# Minibinder variants against geranylgeranyl transferase type-2 subunit alpha

The target is geranylgeranyl transferase type-2 subunit alpha from Rotaria.

Target sequence: MSVHGQVKVRTSAEQKAARERQRAEKLRLYLTQYESILNNRHLIDSFQLLKQTENILIDHPDCFTLWNIRRESIIKLNDDQLKEYLEKELQITQICLKSNPKSYSCWYQRQWCLKLLKEIFNLNLYQNELQLCKKYLEYFIYRQK

Starting binder sequence: MTKEELRELIKKDLKEAKEAGLPDEGMADFLLEVVLELAEEPEEVSPELIEVYQLASNYLKSQ

Modelled complex:
Amino acid sequence: MSVHGQVKVRTSAEQKAARERQRAEKLRLYLTQYESILNNRHLIDSFQLLKQTENILIDHPDCFTLWNIRRESIIKLNDDQLKEYLEKELQITQICLKSNPKSYSCWYQRQWCLKLLKEIFNLNLYQNELQLCKKYLEYFIYRQK
Amino acid sequence: MTKEELRELIKKDLKEAKEAGLPDEGMADFLLEVVLELAEEPEEVSPELIEVYQLASNYLKSQ
């Protein structure tokens, strides 16, 4: 039936168009949030910066500038909070790696956290990191076969 | 394999990857850095550490 075929084709095209509009709006929101952080970072306290950047990075983990802002904010914390936020950062980056396992920015951030946890708090998590890296690497090697 | 041999192999592999302009497999590059850090510990190099090094090195060379 031509009417039914056109309705299904228009429904499929309408679904594609809706996904494209949603993607464009998400990008516009990201750019607005990113610019707001850059323009106002001197007015935003460290904890709020960490929250705002986390919200963006979950969806956009390759933004190296926002990871750099996080590193600057985290290193200012007192020792109790510093340890807590370094451990949280490992959790956040692990979430980001599930969606983007080849993200250089995420792996760099993890290495930064591991070094500080070991040097400042004598907490050596490198064996755990070895297992995580091995898991992802074995997955990609298997896929290439 | 000794700790010193493992460290030198890792440094060579990382240098070769950079010289070849293979910038992008962060998980493999950082895995070699993790192996290097573990190889600095006073314990003997475990068979597992050698196995993981070989896995990462072979992956990088295949790229």

All structures and binding outcomes here are computed predictions, not measurements.

## The binder's third helix

The first candidate carries Y59Q, replacing a tyrosine that rests against target Leu137 and Ile141. It is predicted to bind more weakly than the start, which remains the working design. No reliable pose emerges, but glutamine probably cannot cover these nonpolar residues as an aromatic ring does.

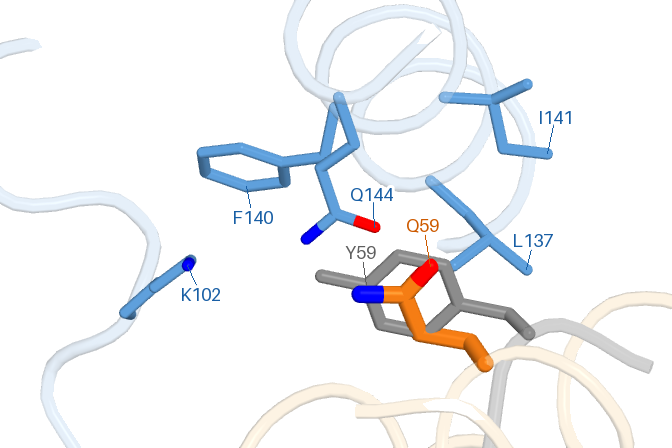
Y59Q, with the old side chain in gray, the new one in orange and target residues, including Leu137 and Ile141, in blue. These views use one predicted model apiece and draw its polar contacts as dashes; the discussion ignores those that don't recur across predictions.

L55I alters a leucine that lies against target Glu138 and Ile141. The change is predicted to diminish binding and is dropped. The binder's placement becomes uncertain; isoleucine, which branches close to the backbone, may fit this helical site poorly.

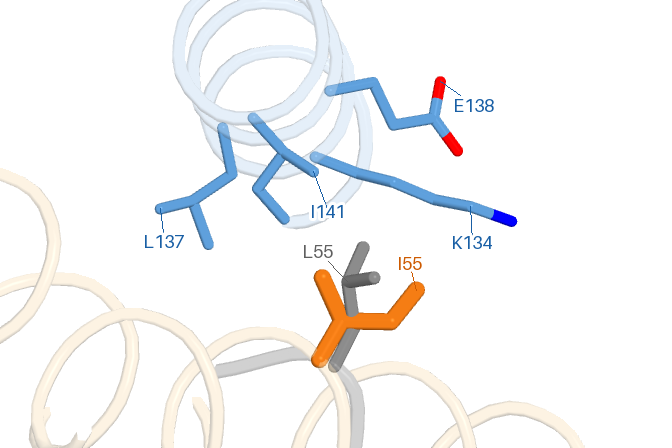
L55I beside target Lys134, Leu137, Glu138 and Ile141.

E48S shortens a glutamate that hydrogen-bonds to target Gln131. Predicted binding is weaker. There is no dependable pose to inspect, though serine is plausibly too short to reach the same partner.

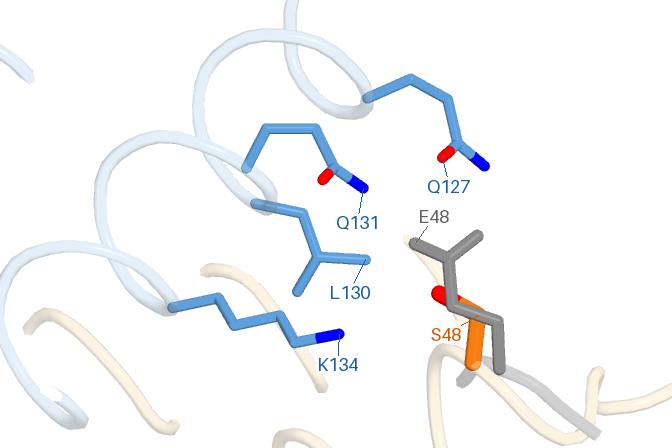
E48S with target Gln127, Leu130, Gln131 and Lys134.

## The second helix and the neighboring aromatic contacts

D29Y replaces a second-helix aspartate that has no consistent contact with the target. This candidate is predicted to bind more tightly and becomes the working design. Tyr29 also lacks a steady partner, so the effect is probably indirect. Binder Leu31, Val34 and Val35 gain contacts with target Trp107, Gln111 and Leu130, respectively. Meanwhile, binder Met27 leaves target Leu137, and Val34 leaves target Tyr126 and Glu129.

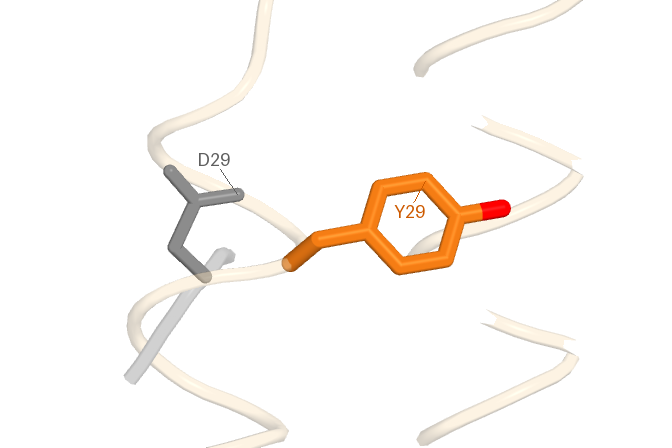
D29Y, with no target residue near enough to draw.

Y59L removes a third-helix tyrosine that now hydrogen-bonds to target Lys102 and lies against Phe140, Ile141 and Gln144. The candidate is predicted to bind more weakly than the working design. Leucine only grazes target Leu137 and Gln144, and the binder shifts. Together with Y59Q, this suggests that neither polarity nor nonpolar character substitutes for the ring's reach and breadth.

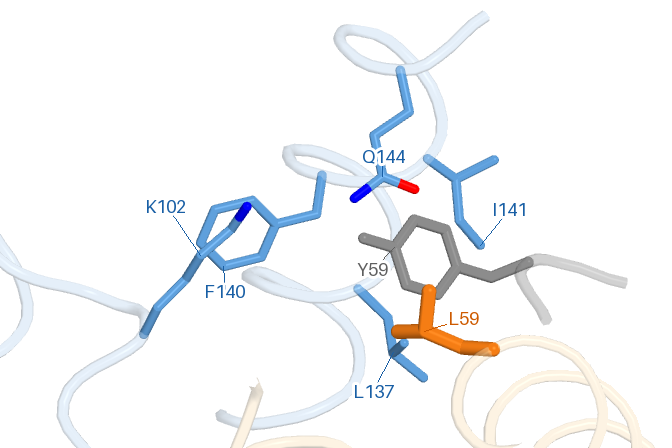
Y59L among target Lys102, Leu137, Phe140, Ile141 and Gln144.

A28E puts a charge on the second helix, where alanine lightly brushes target Leu137. It is predicted to diminish binding. Glutamate finds no stable partner and the pose shifts, parting binder Leu31 from target Trp107. A carboxylate may be poorly accommodated so near a nonpolar surface.

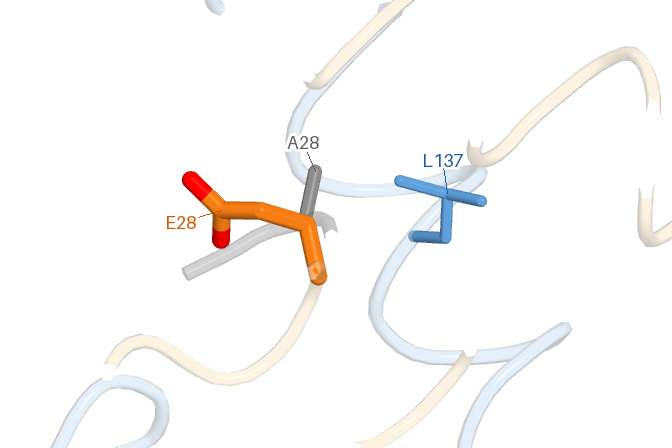
A28E next to target Leu137.

F30L changes the second-helix phenylalanine that sits against target Tyr104, Trp107 and Tyr108. Weaker binding is predicted. Leucine reaches the same aromatic cluster, but binder Leu31 loses target Trp107 and binder Val34 loses target Gln111. The larger, flat ring probably fills this site better.

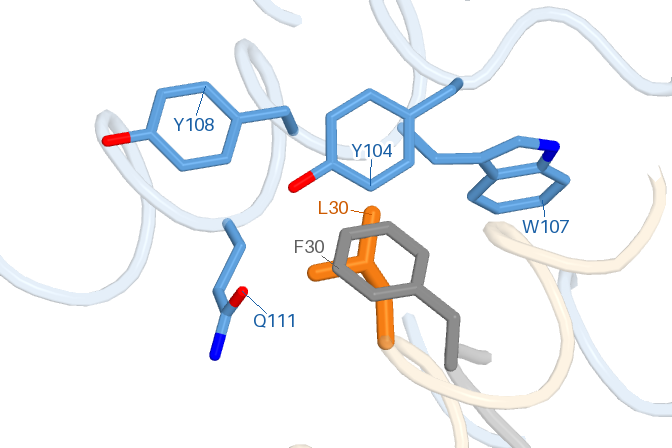
F30L against target Tyr104, Trp107, Tyr108 and Gln111.

V35F enlarges a second-helix valine nestled among target Tyr126, Glu129, Leu130 and Cys133. The candidate is predicted to bind more weakly. Of those partners, phenylalanine keeps only Leu130, and the binder moves, suggesting that the space is too tight for a ring.

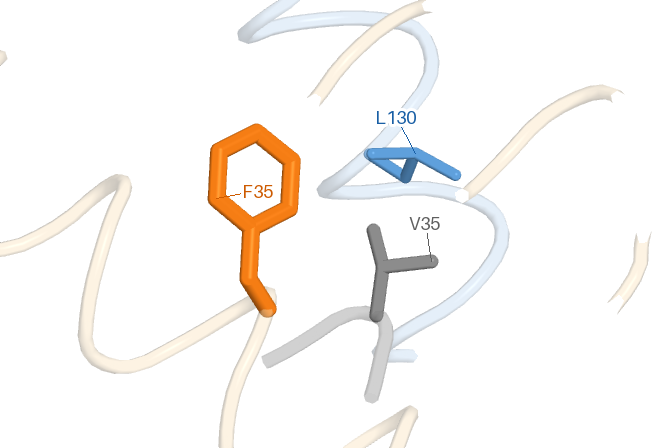
V35F near target Leu130, with the old binder laid onto the new pose.

One turn back, L31W replaces a leucine touching target Trp107, Cys133 and Leu137. Predicted binding is essentially unchanged, so leucine stays. Tryptophan spreads over target Trp107, Glu129, Leu132, Cys133 and Tyr136 and hydrogen-bonds to Glu129. These gains may be offset as binder Phe30 loses target Tyr108 and binder Val35 loses target Cys133.

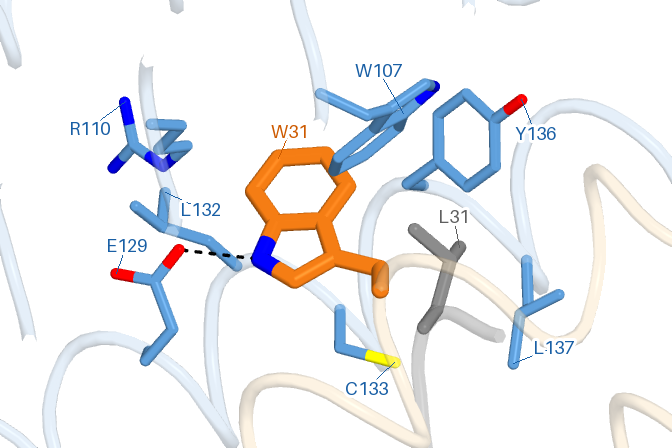
L31W with target residues including Trp107, Glu129, Cys133 and Tyr136.

## The helix ends and connecting loop

Near the binder's C-terminus, S62R replaces a serine hydrogen-bonded to target Gln144. The change is predicted to diminish binding. Arginine merely skims Gln144, perhaps because its long side chain overshoots a partner that a short hydroxyl can meet.

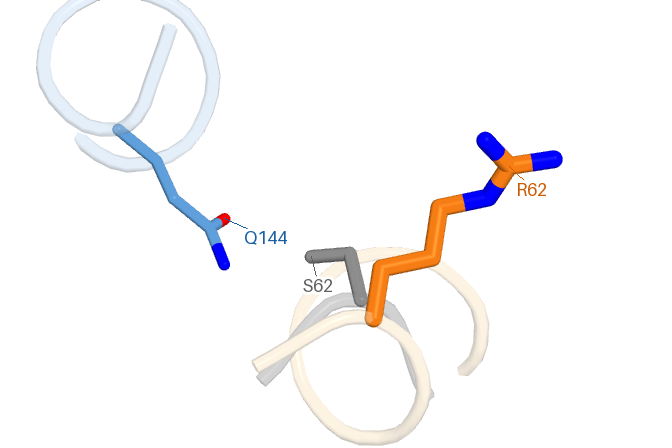
S62R beside target Gln144.

L38E alters a leucine at the end of the second helix that contacts target Leu114, Tyr126 and Glu129, while its backbone hydrogen-bonds to target Asn124. This candidate is predicted to bind more weakly. Glutamate retains only Tyr126. Lost nonpolar packing and repulsion from Glu129 are both plausible causes.

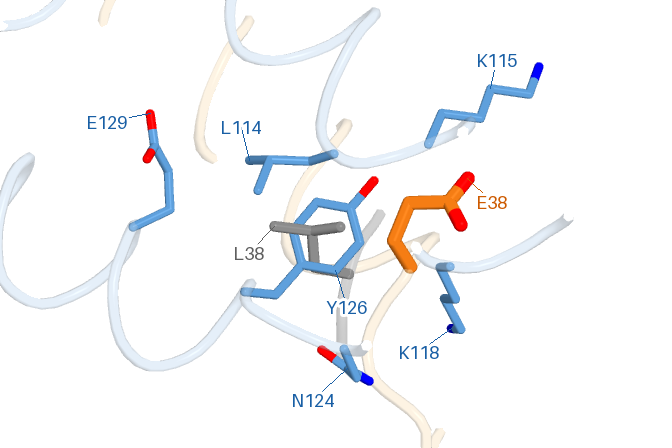
L38E with target residues including Leu114, Asn124, Tyr126 and Glu129.

E48I replaces the glutamate early in the third helix, which in the working design only brushes target Leu130. Predicted binding weakens. Isoleucine settles against Leu130, while binder Met27 loses target Phe140. The contacts do not clearly explain the result, although it agrees with E48S in favoring glutamate.

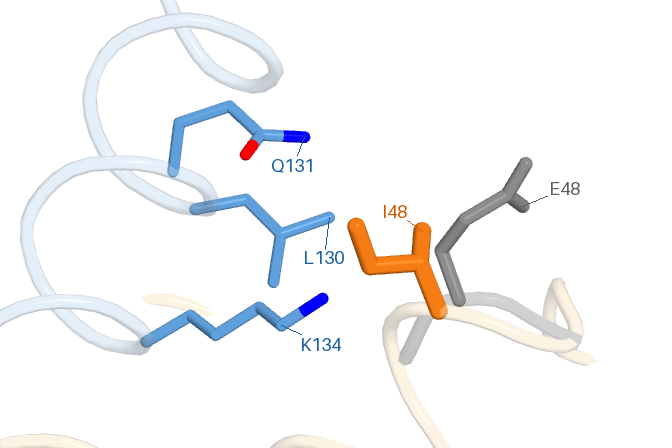
E48I near target Leu130, Gln131 and Lys134.

In the loop before the third helix, S46W replaces a serine that hydrogen-bonds to target Tyr126. It is predicted to diminish binding. Tryptophan makes no lasting contact, and binder Leu38 loses its hold on target Asn124 and Glu129. The small polar serine probably helps seat this end of the binder.

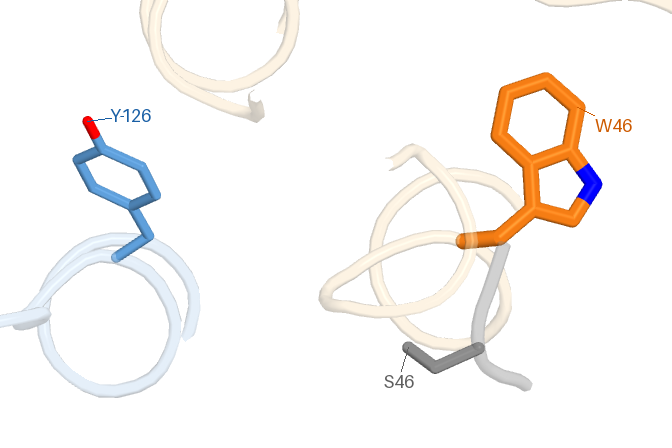
S46W beside target Tyr126.

## The third helix's face and the start of the second helix

L55K puts lysine in place of a leucine now resting on target Leu137 and Glu138. The change is predicted to boost binding and joins D29Y in the working design. Lysine makes only glancing contact with target Leu137, Glu138 and Ile141, but the pose shifts. Binder Glu25 forms a salt bridge with target Lys102, and binder Met27 trades Lys102 for target Tyr136 and Leu137. Unlike isoleucine, a flexible, positive side chain may suit the surroundings of Glu138, though no salt bridge to it appears.

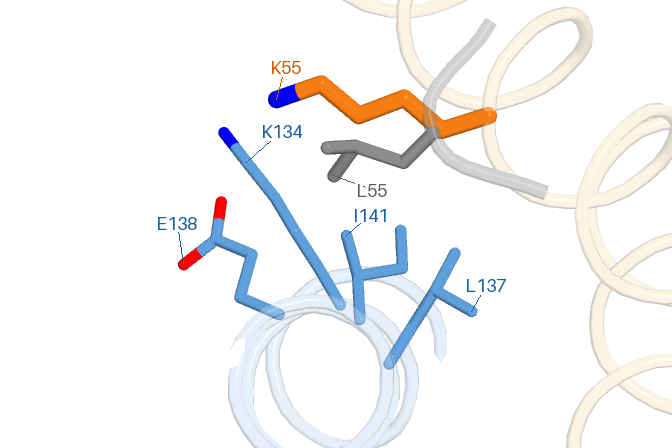
L55K with target Lys134, Leu137, Glu138 and Ile141.

G26V adds a side chain where a second-helix glycine lies just within reach of target Lys102, Tyr104 and Trp107. The candidate is predicted to bind far more weakly. Valine contacts Tyr104, and other contacts are gained elsewhere, so these alone do not explain the drop. Its branched side chain may crowd the helix start or strain the backbone.

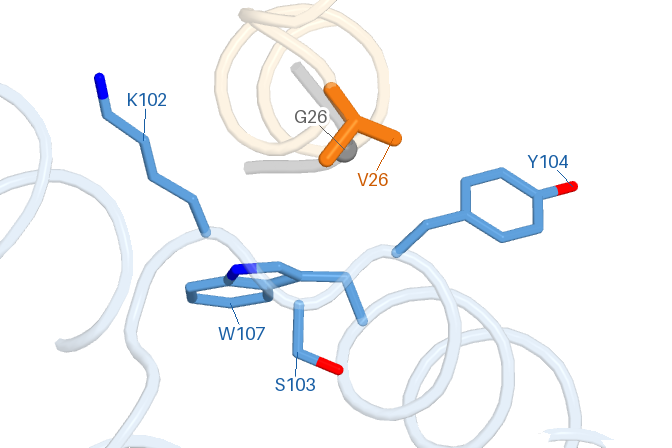
G26V among target Lys102, Ser103, Tyr104 and Trp107.

L49F enlarges a third-helix leucine that leans on target Leu130. Tighter binding is predicted, and the change is carried into the working design. Phenylalanine only skirts target Tyr126 and Leu130, so the benefit may come from the accompanying shift in pose. Binder Asp24 takes over from Glu25 in the salt bridge to target Lys102, and binder Met27 moves from target Leu137 and Phe140 to Tyr104. The shift also brings binder Lys3 near the like-charged target Lys118.

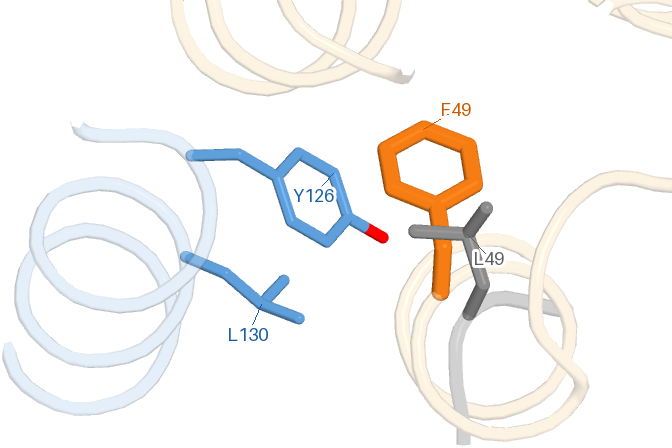
L49F beside target Tyr126 and Leu130.

G26V is next made in this working design, where the glycine has no regular target partner. It is predicted to diminish binding sharply. Valine has no steady partner either, and the binder adopts a different pose. A large loss in both backgrounds suggests that glycine matters for the binder's own local shape.

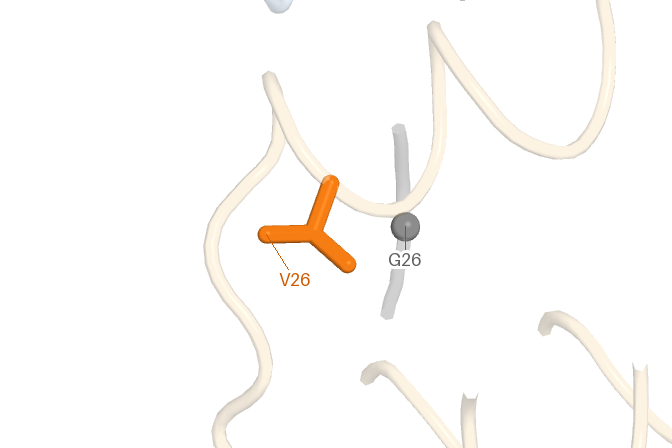
G26V, with the old binder laid onto the new pose and no target residue near enough to draw.

E48V removes a glutamate that now hydrogen-bonds to target Gln127 and Gln131, lies against Leu130 and forms a salt bridge with Lys134. The candidate is predicted to bind much more weakly and is set aside. No trustworthy pose is obtained. Valine can supply neither the hydrogen bonds nor the charge, which probably accounts for the loss.

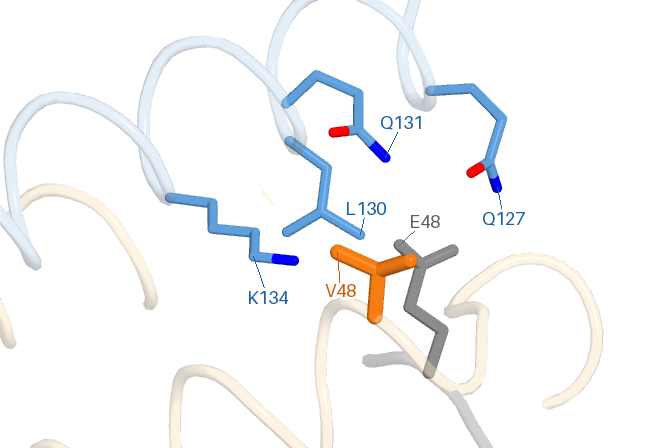
E48V with target Gln127, Leu130, Gln131 and Lys134.

## The whole interface

The best design combines D29Y, L49F and L55K. It is predicted to bind far more tightly than the start, with a confidently modelled interface.

Final binder sequence: MTKEELRELIKKDLKEAKEAGLPDEGMAYFLLEVVLELAEEPEEVSPEFIEVYQKASNYLKSQ

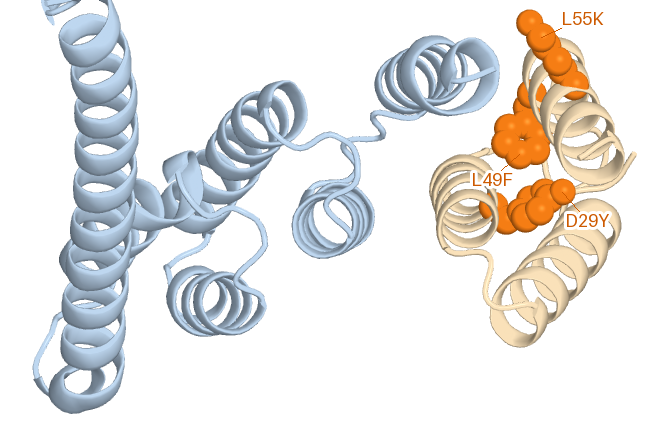
The final complex, with the target in pale blue, the binder in pale orange and side chains that differ from the start as orange spheres.

The predictions favor a nonpolar face on the binder's second helix, with side chains sized to their sites. Binder Met27, Phe30 and Leu31 together cover target Tyr104, Trp107, Tyr108 and Tyr136. Position 30 prefers an aromatic ring to leucine, while position 31 accepts tryptophan without gain. Further along, a compact Val35 and an uncharged Leu38 on the binder fit the surface formed by target Leu114, Tyr126, Glu129 and Leu130.

Around this core, the predictions favor glutamate at binder position 48, facing target Gln127, Gln131 and Lys134, and tyrosine at 59, against target Ile141, Tyr142 and Lys145. Binder Asp24 pairs with target Lys102, and binder Ser46 offers a hydroxyl to target Tyr126. The binder's Tyr29, Phe49 and Lys55 seem to help mainly through how it sits, although Lys55 ends up against target Tyr142.

The changes to avoid in the binder are bulky replacements for Val35, Ser46 or Ser62, negative charge at 28 or 38, isoleucine at 55, and loss of the ring at 30 or 59. Above all, the predictions favor keeping Gly26 and Glu48, where valine brings the largest computed losses in binding.